This target is a cyclin N-terminal domain-containing protein from the fungus Basidiobolus meristosporus CBS 931.73, and the sequence shown may be only one domain of it. The binder is a nanobody of 116 residues. Both chains are numbered sequentially from their first residue, so antibody numbering schemes do not apply.

Target sequence: MRLWYGVEHQRGHMLEVFCDRVLAWCETSPSIIYLAFKYLQRLKQYCPSLSGSAGSEIRILSIALLIAHKYLEDRPFNSRTWSVITGLPAKEIEVMEREFLACIRYQVHVSSGEYHKWKQLIDFHNDQYLQMIPWQYNS
Starting nanobody sequence: EVQLVESGGGQVETGGSLRLSCQASGSISSIKANAWFRQRPGKEREFVATISSDGSWITYGSSVKGRFTISRDNAKSTVYLQMNSLKPEDTAVYYCYALTRRGESWGQGTQVTVSS

The site on the target is mostly helical, with R21, A24, W25, C26, R80, T81, S83, V84, I85, T86 and K91 in helices and E27, F77 and G87 in loops. It mixes a greasy surface (W25, F77, V84, I85) with positive charges (R21, R80, K91) and one negative charge, E27.

In the starting design, CDR1 residue K32 packed against target W25 and E27 and formed a salt bridge with E27, which R101 in CDR3 also did. A33 lay on W25, and A35 on V84. In CDR2, T50 hydrogen-bonded through its side chain to the backbone of V84, W57 covered R21 and W25, and T59 met G87. In CDR3, Y97 bonded to T81 and packed on V84, L99 rested on W25 and T81, and E104 paired with R80 and bonded to T81. Framework residues F37, F47 and W106 filled in around R80, S83, V84 and G87.

Every structure and every ranking here was computed, not measured, and any of the predicted effects on binding may be mistaken.

Design 1 carried A33V, S52F and T59S, and it ranked lower than the parent sequence, here the starting design. A33 had packed on target W25 and T59 on G87, while S52 had only grazed W25. The model gave no reliable placement for the new side chains, so the contacts don't show which edit did the harm. The parent sequence stayed as it was.

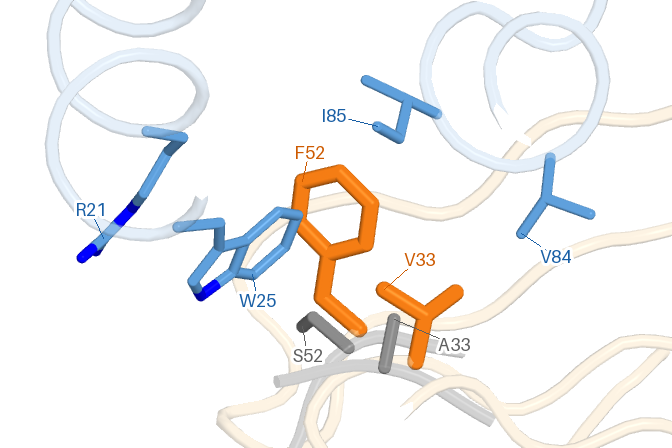
Close-up of S52F and A33V, with the old side chains in gray, the new ones in orange, and target residues R21, W25, V84 and I85 in blue. Only one of the repeated predictions is pictured each time, with dashes for its possible hydrogen bonds; a bond that most other predictions lack is treated as absent in the text.

Design 2 combined A33S, Y97H and L99T; its predicted binding was far weaker. The parent's L99 had packed on target W25 and T81, Y97 had bonded to T81 and packed on V84, and A33 had sat on W25. None of the replacements was placed with confidence. One likely factor is that threonine is smaller and more polar than leucine, a poorer match for W25, but the three edits can't be separated. None was kept.

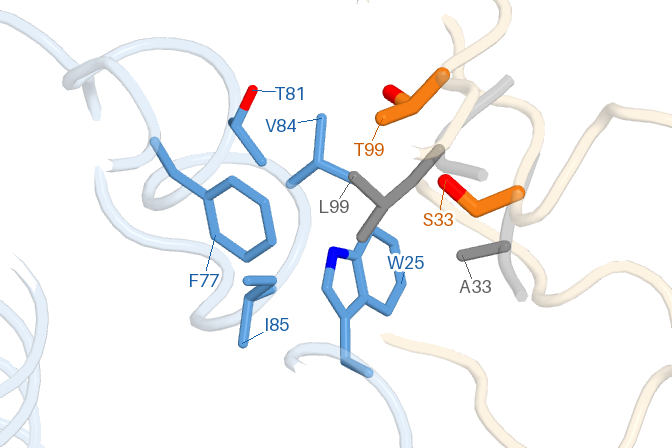
Close-up of L99T and A33S, with target residues W25, F77, T81, V84 and I85.

Design 3 paired A33G with R101D and was predicted to be deleterious. R101 had made a salt bridge with target E27, and A33 had packed on W25. The new interface was not reliably modelled. Aspartate puts a negative charge where a positive one had faced E27, so repulsion probably contributed, though the loss of A33's side chain may have too. The parent sequence was unchanged.

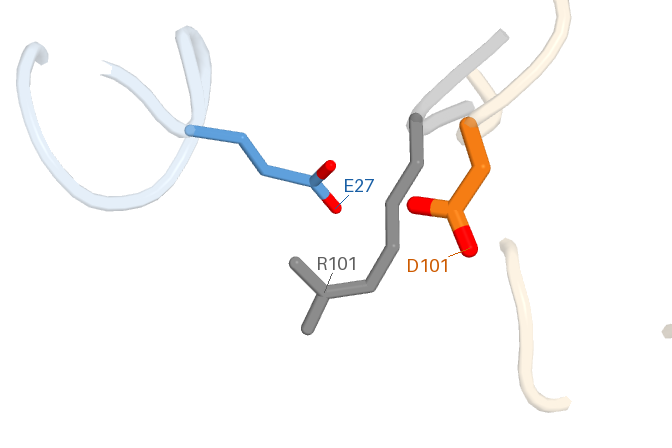
Close-up of R101D, with target residue E27.

Design 4 changed both of the binder's partners for target E27, with K32F and R101Y, and ranked far worse. In the parent each residue had packed on E27 and formed a salt bridge with it, and K32 had also touched W25. The replacements had no trustworthy position. Neither phenylalanine nor tyrosine carries a positive charge, which would leave E27 unpaired; this is the likeliest reason, but the design can't say which position mattered more. Neither edit went forward.

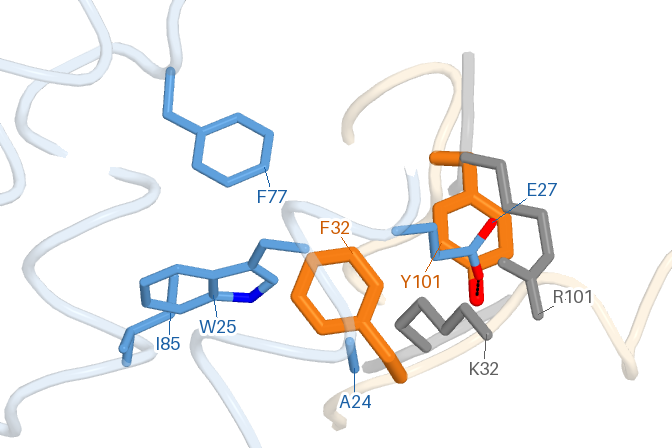
Close-up of K32F and R101Y, with target residues A24, W25, E27, F77 and I85.

Design 5 brought together S52F and L99G, and it ranked better than the parent sequence. S52 had only brushed target W25, whereas F52 packed on R21, W25 and I85. G99 kept little of the contact L99 had made with W25 and T81. Nearby, the backbone of T100 gained a hydrogen bond to W25, and the side chain of R101 gained one to the backbone of C26. The broad aromatic ring of F52 may have made up for the lost leucine, but the edits were not tested apart. Both became part of the parent sequence.

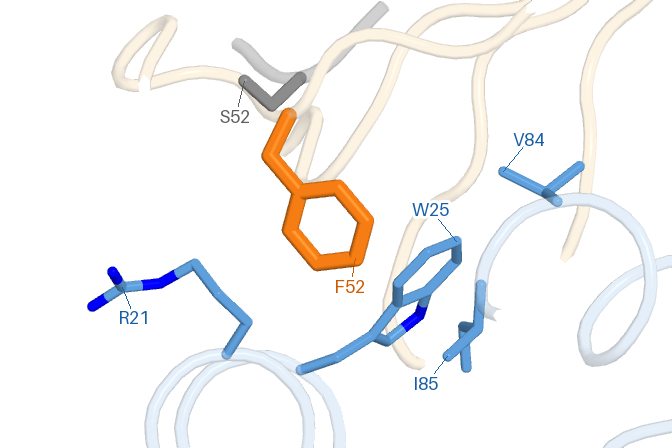
Close-up of S52F, with target residues R21, W25, V84 and I85.

Design 6 made the edits W57Y, G99L and E104L, and predicted binding was far weaker. In the new parent, W57 had packed on target F18 and I58 and hydrogen-bonded through its side chain to the backbone of I85. G99 had barely met W25, and E104 had held a salt bridge with R80. No new contacts could be read with confidence, and nothing in the result assigns the loss to one edit. The parent sequence remained in place.

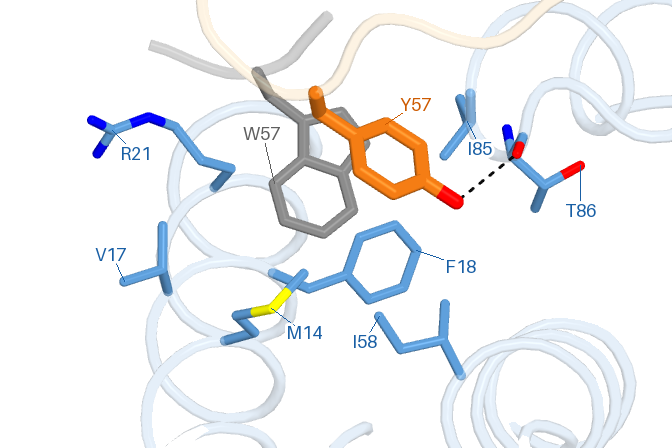
Close-up of W57Y, with target residues M14, V17, F18, R21, I58, I85 and T86.

Design 7 introduced A35P, T50I and T100V and ranked far lower. A35 had packed on target V84, T50 had packed there too while its side chain bonded to the V84 backbone, and T100 had bonded to W25 through its own backbone. The altered residues were not dependably placed. Isoleucine has no polar group with which to replace the side-chain bond of T50, a plausible part of the loss, but the other two edits are confounded with it. All three were dropped.

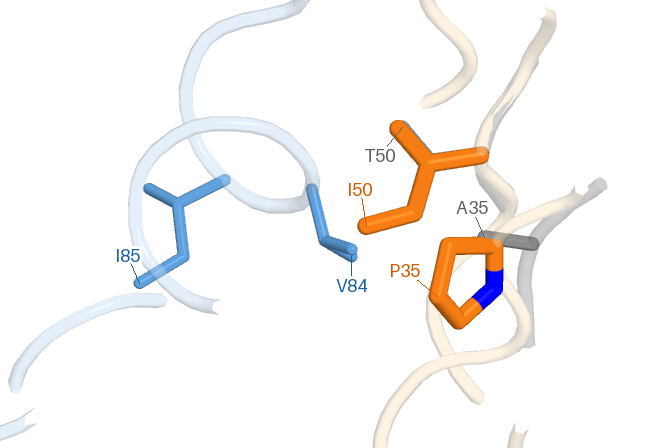
Close-up of T50I and A35P, the variant laid onto the earlier design's pose, with target residues V84 and I85.

Design 8 took F52S, Y97N and E104L together, and it was predicted to be beneficial. S52 had no steady contact with the target, so the packing of F52 on R21, W25 and I85 was gone, and N97 only skimmed V84 where Y97 had packed. E104 had paired with R80; L104 instead packed on R80, T81 and V84. In the framework, E44 gained a salt bridge with K91, and R45 packed on R80 despite their like charges. F47 lost its contacts with S83 and V84, and D54 its salt bridge with R21. Leucine's nonpolar side chain probably suits V84, but credit can't be divided among the edits. All three were carried forward.

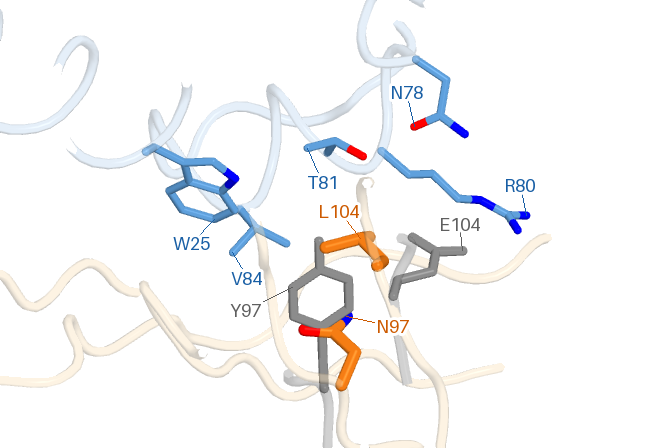
Close-up of E104L and Y97N, with target residues W25, N78, R80, T81 and V84.

Design 9 tried K32V, T59Q and L104Y, with a large predicted loss. K32 now bonded to the backbone of target A24 as well as packing on W25 and E27 and pairing with E27. T59 had packed on G87, and L104 on R80, T81 and V84. The new side chains had no settled position. Valine can't supply the charge E27 had been paired with, which may explain some of the loss. The parent sequence stood.

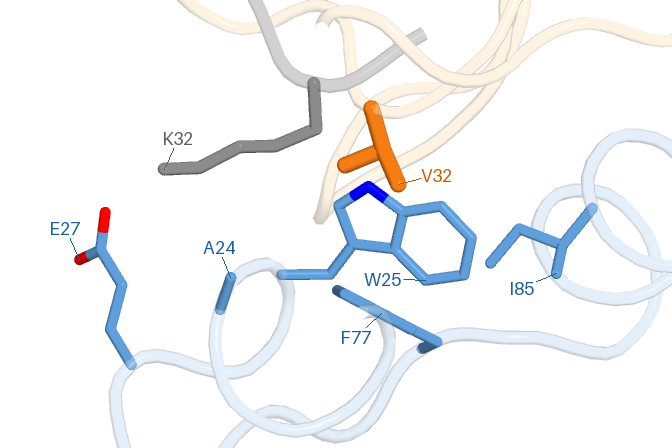
Close-up of K32V, with target residues A24, W25, E27, F77 and I85.

Design 10 joined K32D, N97Q and G103A and ranked far worse. K32 had its salt bridge with target E27 and its bond to the A24 backbone to lose; N97 had only skimmed V84, and G103 had lightly touched F77 and T81. The model was unsure where the replacements went. Aspartate would set like charges against each other at E27, the most likely problem, though the other edits may have added to it. None was retained.

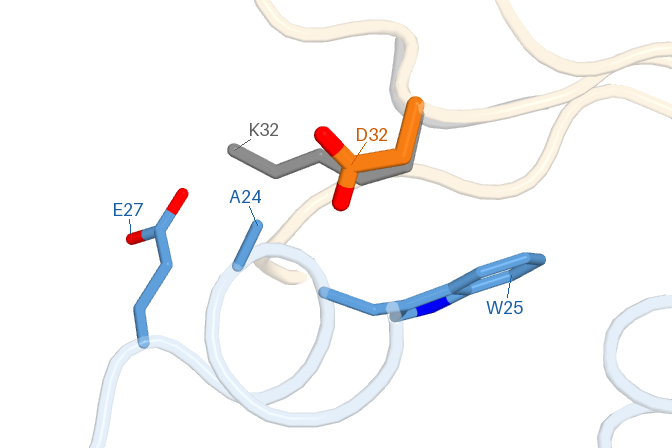
Close-up of K32D, the variant laid onto the earlier design's pose, with target residues A24, W25 and E27.

Design 11 held K32N and G99N, and its predicted binding was far weaker than the parent's. Asparagine is polar but uncharged, so it could not keep the salt bridge K32 had made with target E27. G99 had made only slight contact with W25, and how N99 sat there was unclear. The missing charge is a reasonable suspect, but not an isolated one. Both edits were set aside.

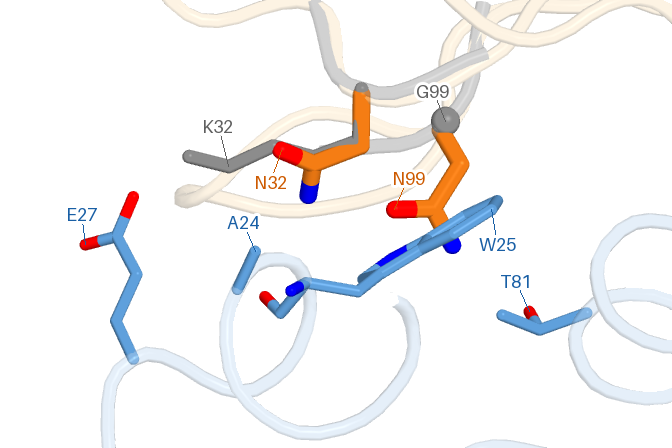
Close-up of K32N and G99N, the variant laid onto the earlier design's pose, with target residues A24, W25, E27 and T81.

Design 12 put K32P, W57Y and N97Y together and was predicted to be strongly deleterious. K32 had paired with target E27, W57 had packed on F18 and R21, and N97 had grazed V84. No replacement was located reliably. Proline has no charge to offer E27, a probable contributor, while the effects of the two tyrosines remain unresolved. The parent sequence did not change.

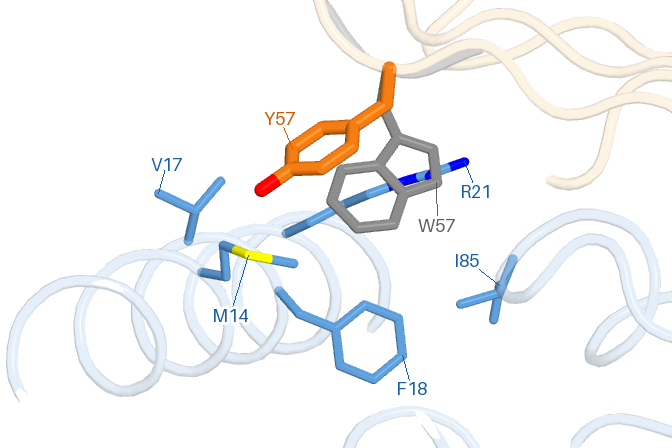
Close-up of W57Y, the variant laid onto the earlier design's pose, with target residues M14, V17, F18, R21 and I85.

Design 13 bundled K32P, A33F and L104E, and it ranked far lower. The parent's K32 had paired with target E27, A33 had packed on W25, and L104 had covered R80, T81 and V84. Contacts after the edits could not be trusted. Glutamate at 104 had paired with R80 in earlier parents, so the loss can't simply be blamed on that residue; removing the charge of K32 may have mattered. Nothing was carried over.

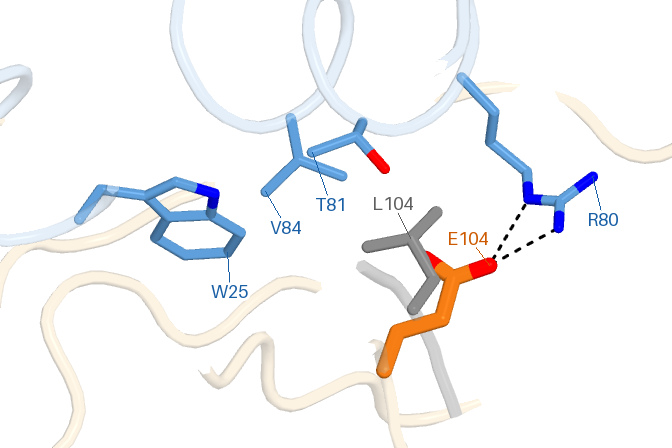
Close-up of L104E, with target residues W25, R80, T81 and V84.

Design 14 had R101E and L104F, and a large loss was predicted. R101 had packed on and paired with target E27, and L104 had packed on R80, T81 and V84. Neither new side chain was placed with certainty. E101 would bring a second negative charge up to E27, so repulsion is a likely cause, with the share due to L104F unknown. The parent sequence was kept.

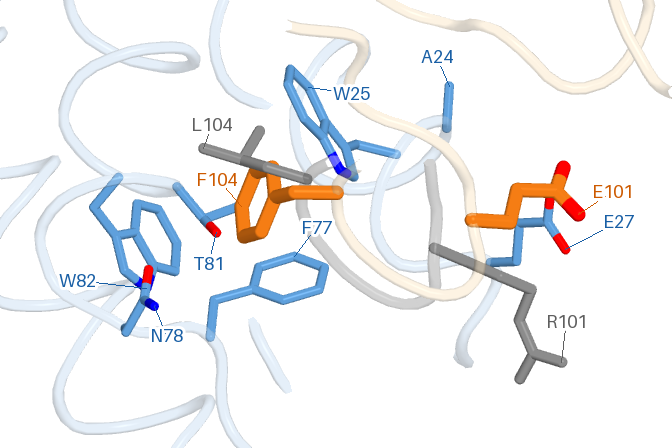
Close-up of L104F and R101E, the variant laid onto the earlier design's pose, with target residues A24, W25, E27, F77, N78, T81 and W82.

Design 15 coupled A35R with G99L and ranked far worse. A35 had packed on target V84, and G99 had hardly met W25. The predicted arrangement was too uncertain to interpret. Arginine is much larger than alanine and charged, which probably suits the spot beside V84 poorly, but the pair was not split here. Both edits were discarded.

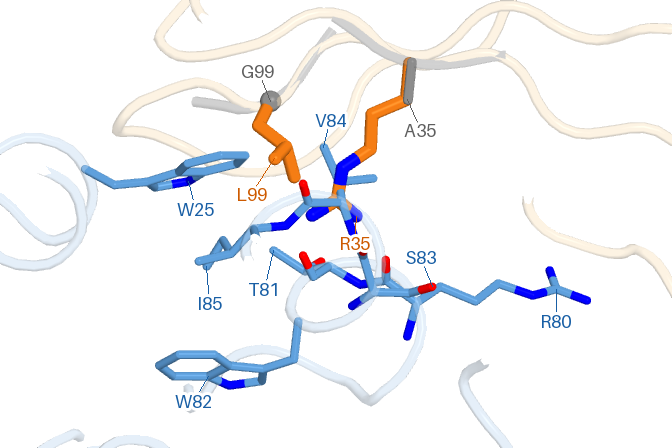
Close-up of A35R and G99L, the variant laid onto the earlier design's pose, with target residues W25, R80, T81, W82, S83, V84 and I85.

Design 16 was the single edit L104V, and predicted binding was far weaker. L104 had packed on target R80, T81 and V84, and V104 had no dependable placement. Valine is nonpolar too but shorter, so it may not fill the same space. With nothing else altered, the predicted loss belongs to this edit. L104 stayed.

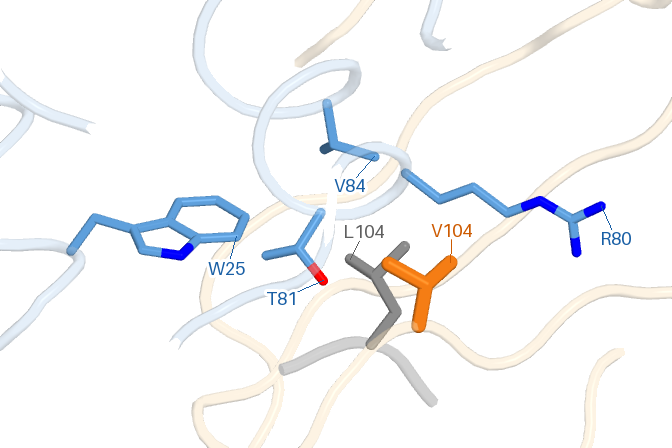
Close-up of L104V, with target residues W25, R80, T81 and V84.

Design 17 was G103Y alone, and it ranked far lower than the parent sequence. G103 had come just within reach of target F77 and T81, and the model could not fix Y103 there. Tyrosine's bulk probably did not fit in so close a space. G103 was left in place.

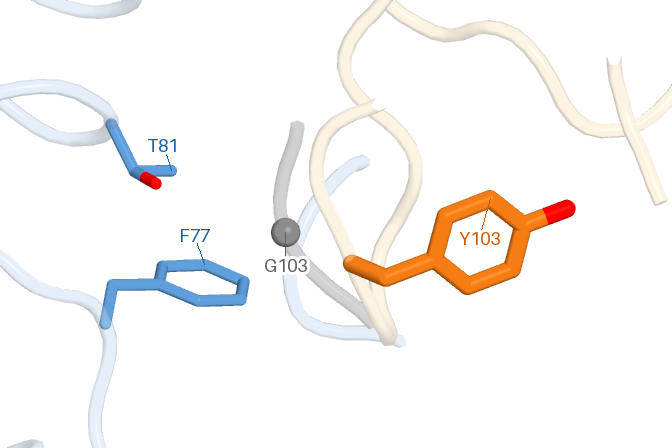
Close-up of G103Y, the variant laid onto the earlier design's pose, with target residues F77 and T81.

Design 18 was G99L alone, and it ranked far better than the parent sequence. G99 had scarcely touched target W25, whereas L99 packed on W25, F77, V84 and I85. F37 gained packing on R80, F47 on S83 and S52 on W25. In exchange, E44 lost its salt bridge with K91, T59 its contact with G87, and the T100 backbone its bond to W25. A nonpolar side chain among greasy target residues is the likely source of the gain. L99 entered the parent sequence.

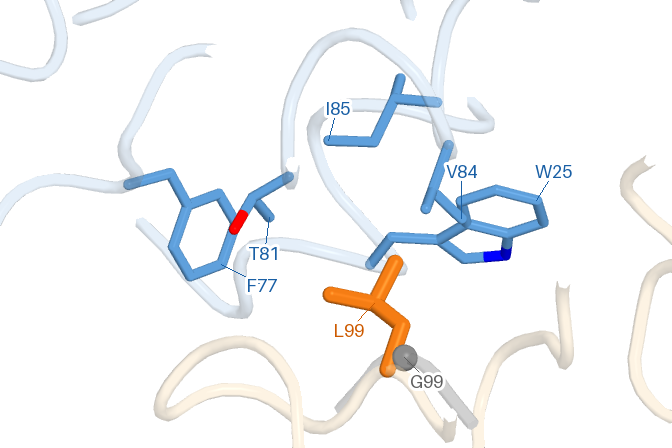
Close-up of G99L, with target residues W25, F77, T81, V84 and I85.

Design 18 was the best overall and ranked far above the starting design. Since positions 52 and 99 had returned to their original serine and leucine, it differed from the start only by Y97N and E104L.

Best nanobody sequence: EVQLVESGGGQVETGGSLRLSCQASGSISSIKANAWFRQRPGKEREFVATISSDGSWITYGSSVKGRFTISRDNAKSTVYLQMNSLKPEDTAVYYCNALTRRGLSWGQGTQVTVSS

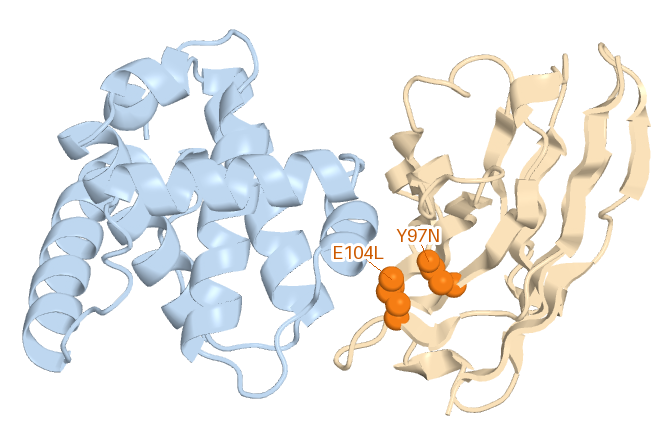
The whole final complex, with the target in pale blue, the binder in pale orange, and the side chains that differ from the start as orange spheres.

What the predictions favor is a greasy center flanked by positive charge. At position 99, leucine covered target W25, F77, V84 and I85, and restoring it alone brought a large predicted gain. It was no cure-all, since the same edit also appeared in two designs that ranked far worse. At 104, leucine is favored over R80, T81 and V84: valine alone was strongly deleterious, and designs bringing in tyrosine, phenylalanine or glutamate there also fell. Glycine is favored at 103, where tyrosine alone was costly.

Positions 32 and 101 want positive side chains facing target E27. Every design that replaced K32 or R101 ranked lower, whether the newcomer was neutral or negative, although other edits were always present. Small alanines at 33 and 35, against W25 and V84, T50 with its bond to the V84 backbone, and W57 are best kept on similar evidence: changes there were only ever tried in company, and all of those designs lost ground.

Position 52 is less settled, because phenylalanine appeared in both a better and a worse design, and the best one has serine. Asparagine at 97 came in with E104L, so its own value is unknown. The things to avoid are negative charge near E27, bulk at 103, and the loss of the nonpolar side chains at 99 and 104.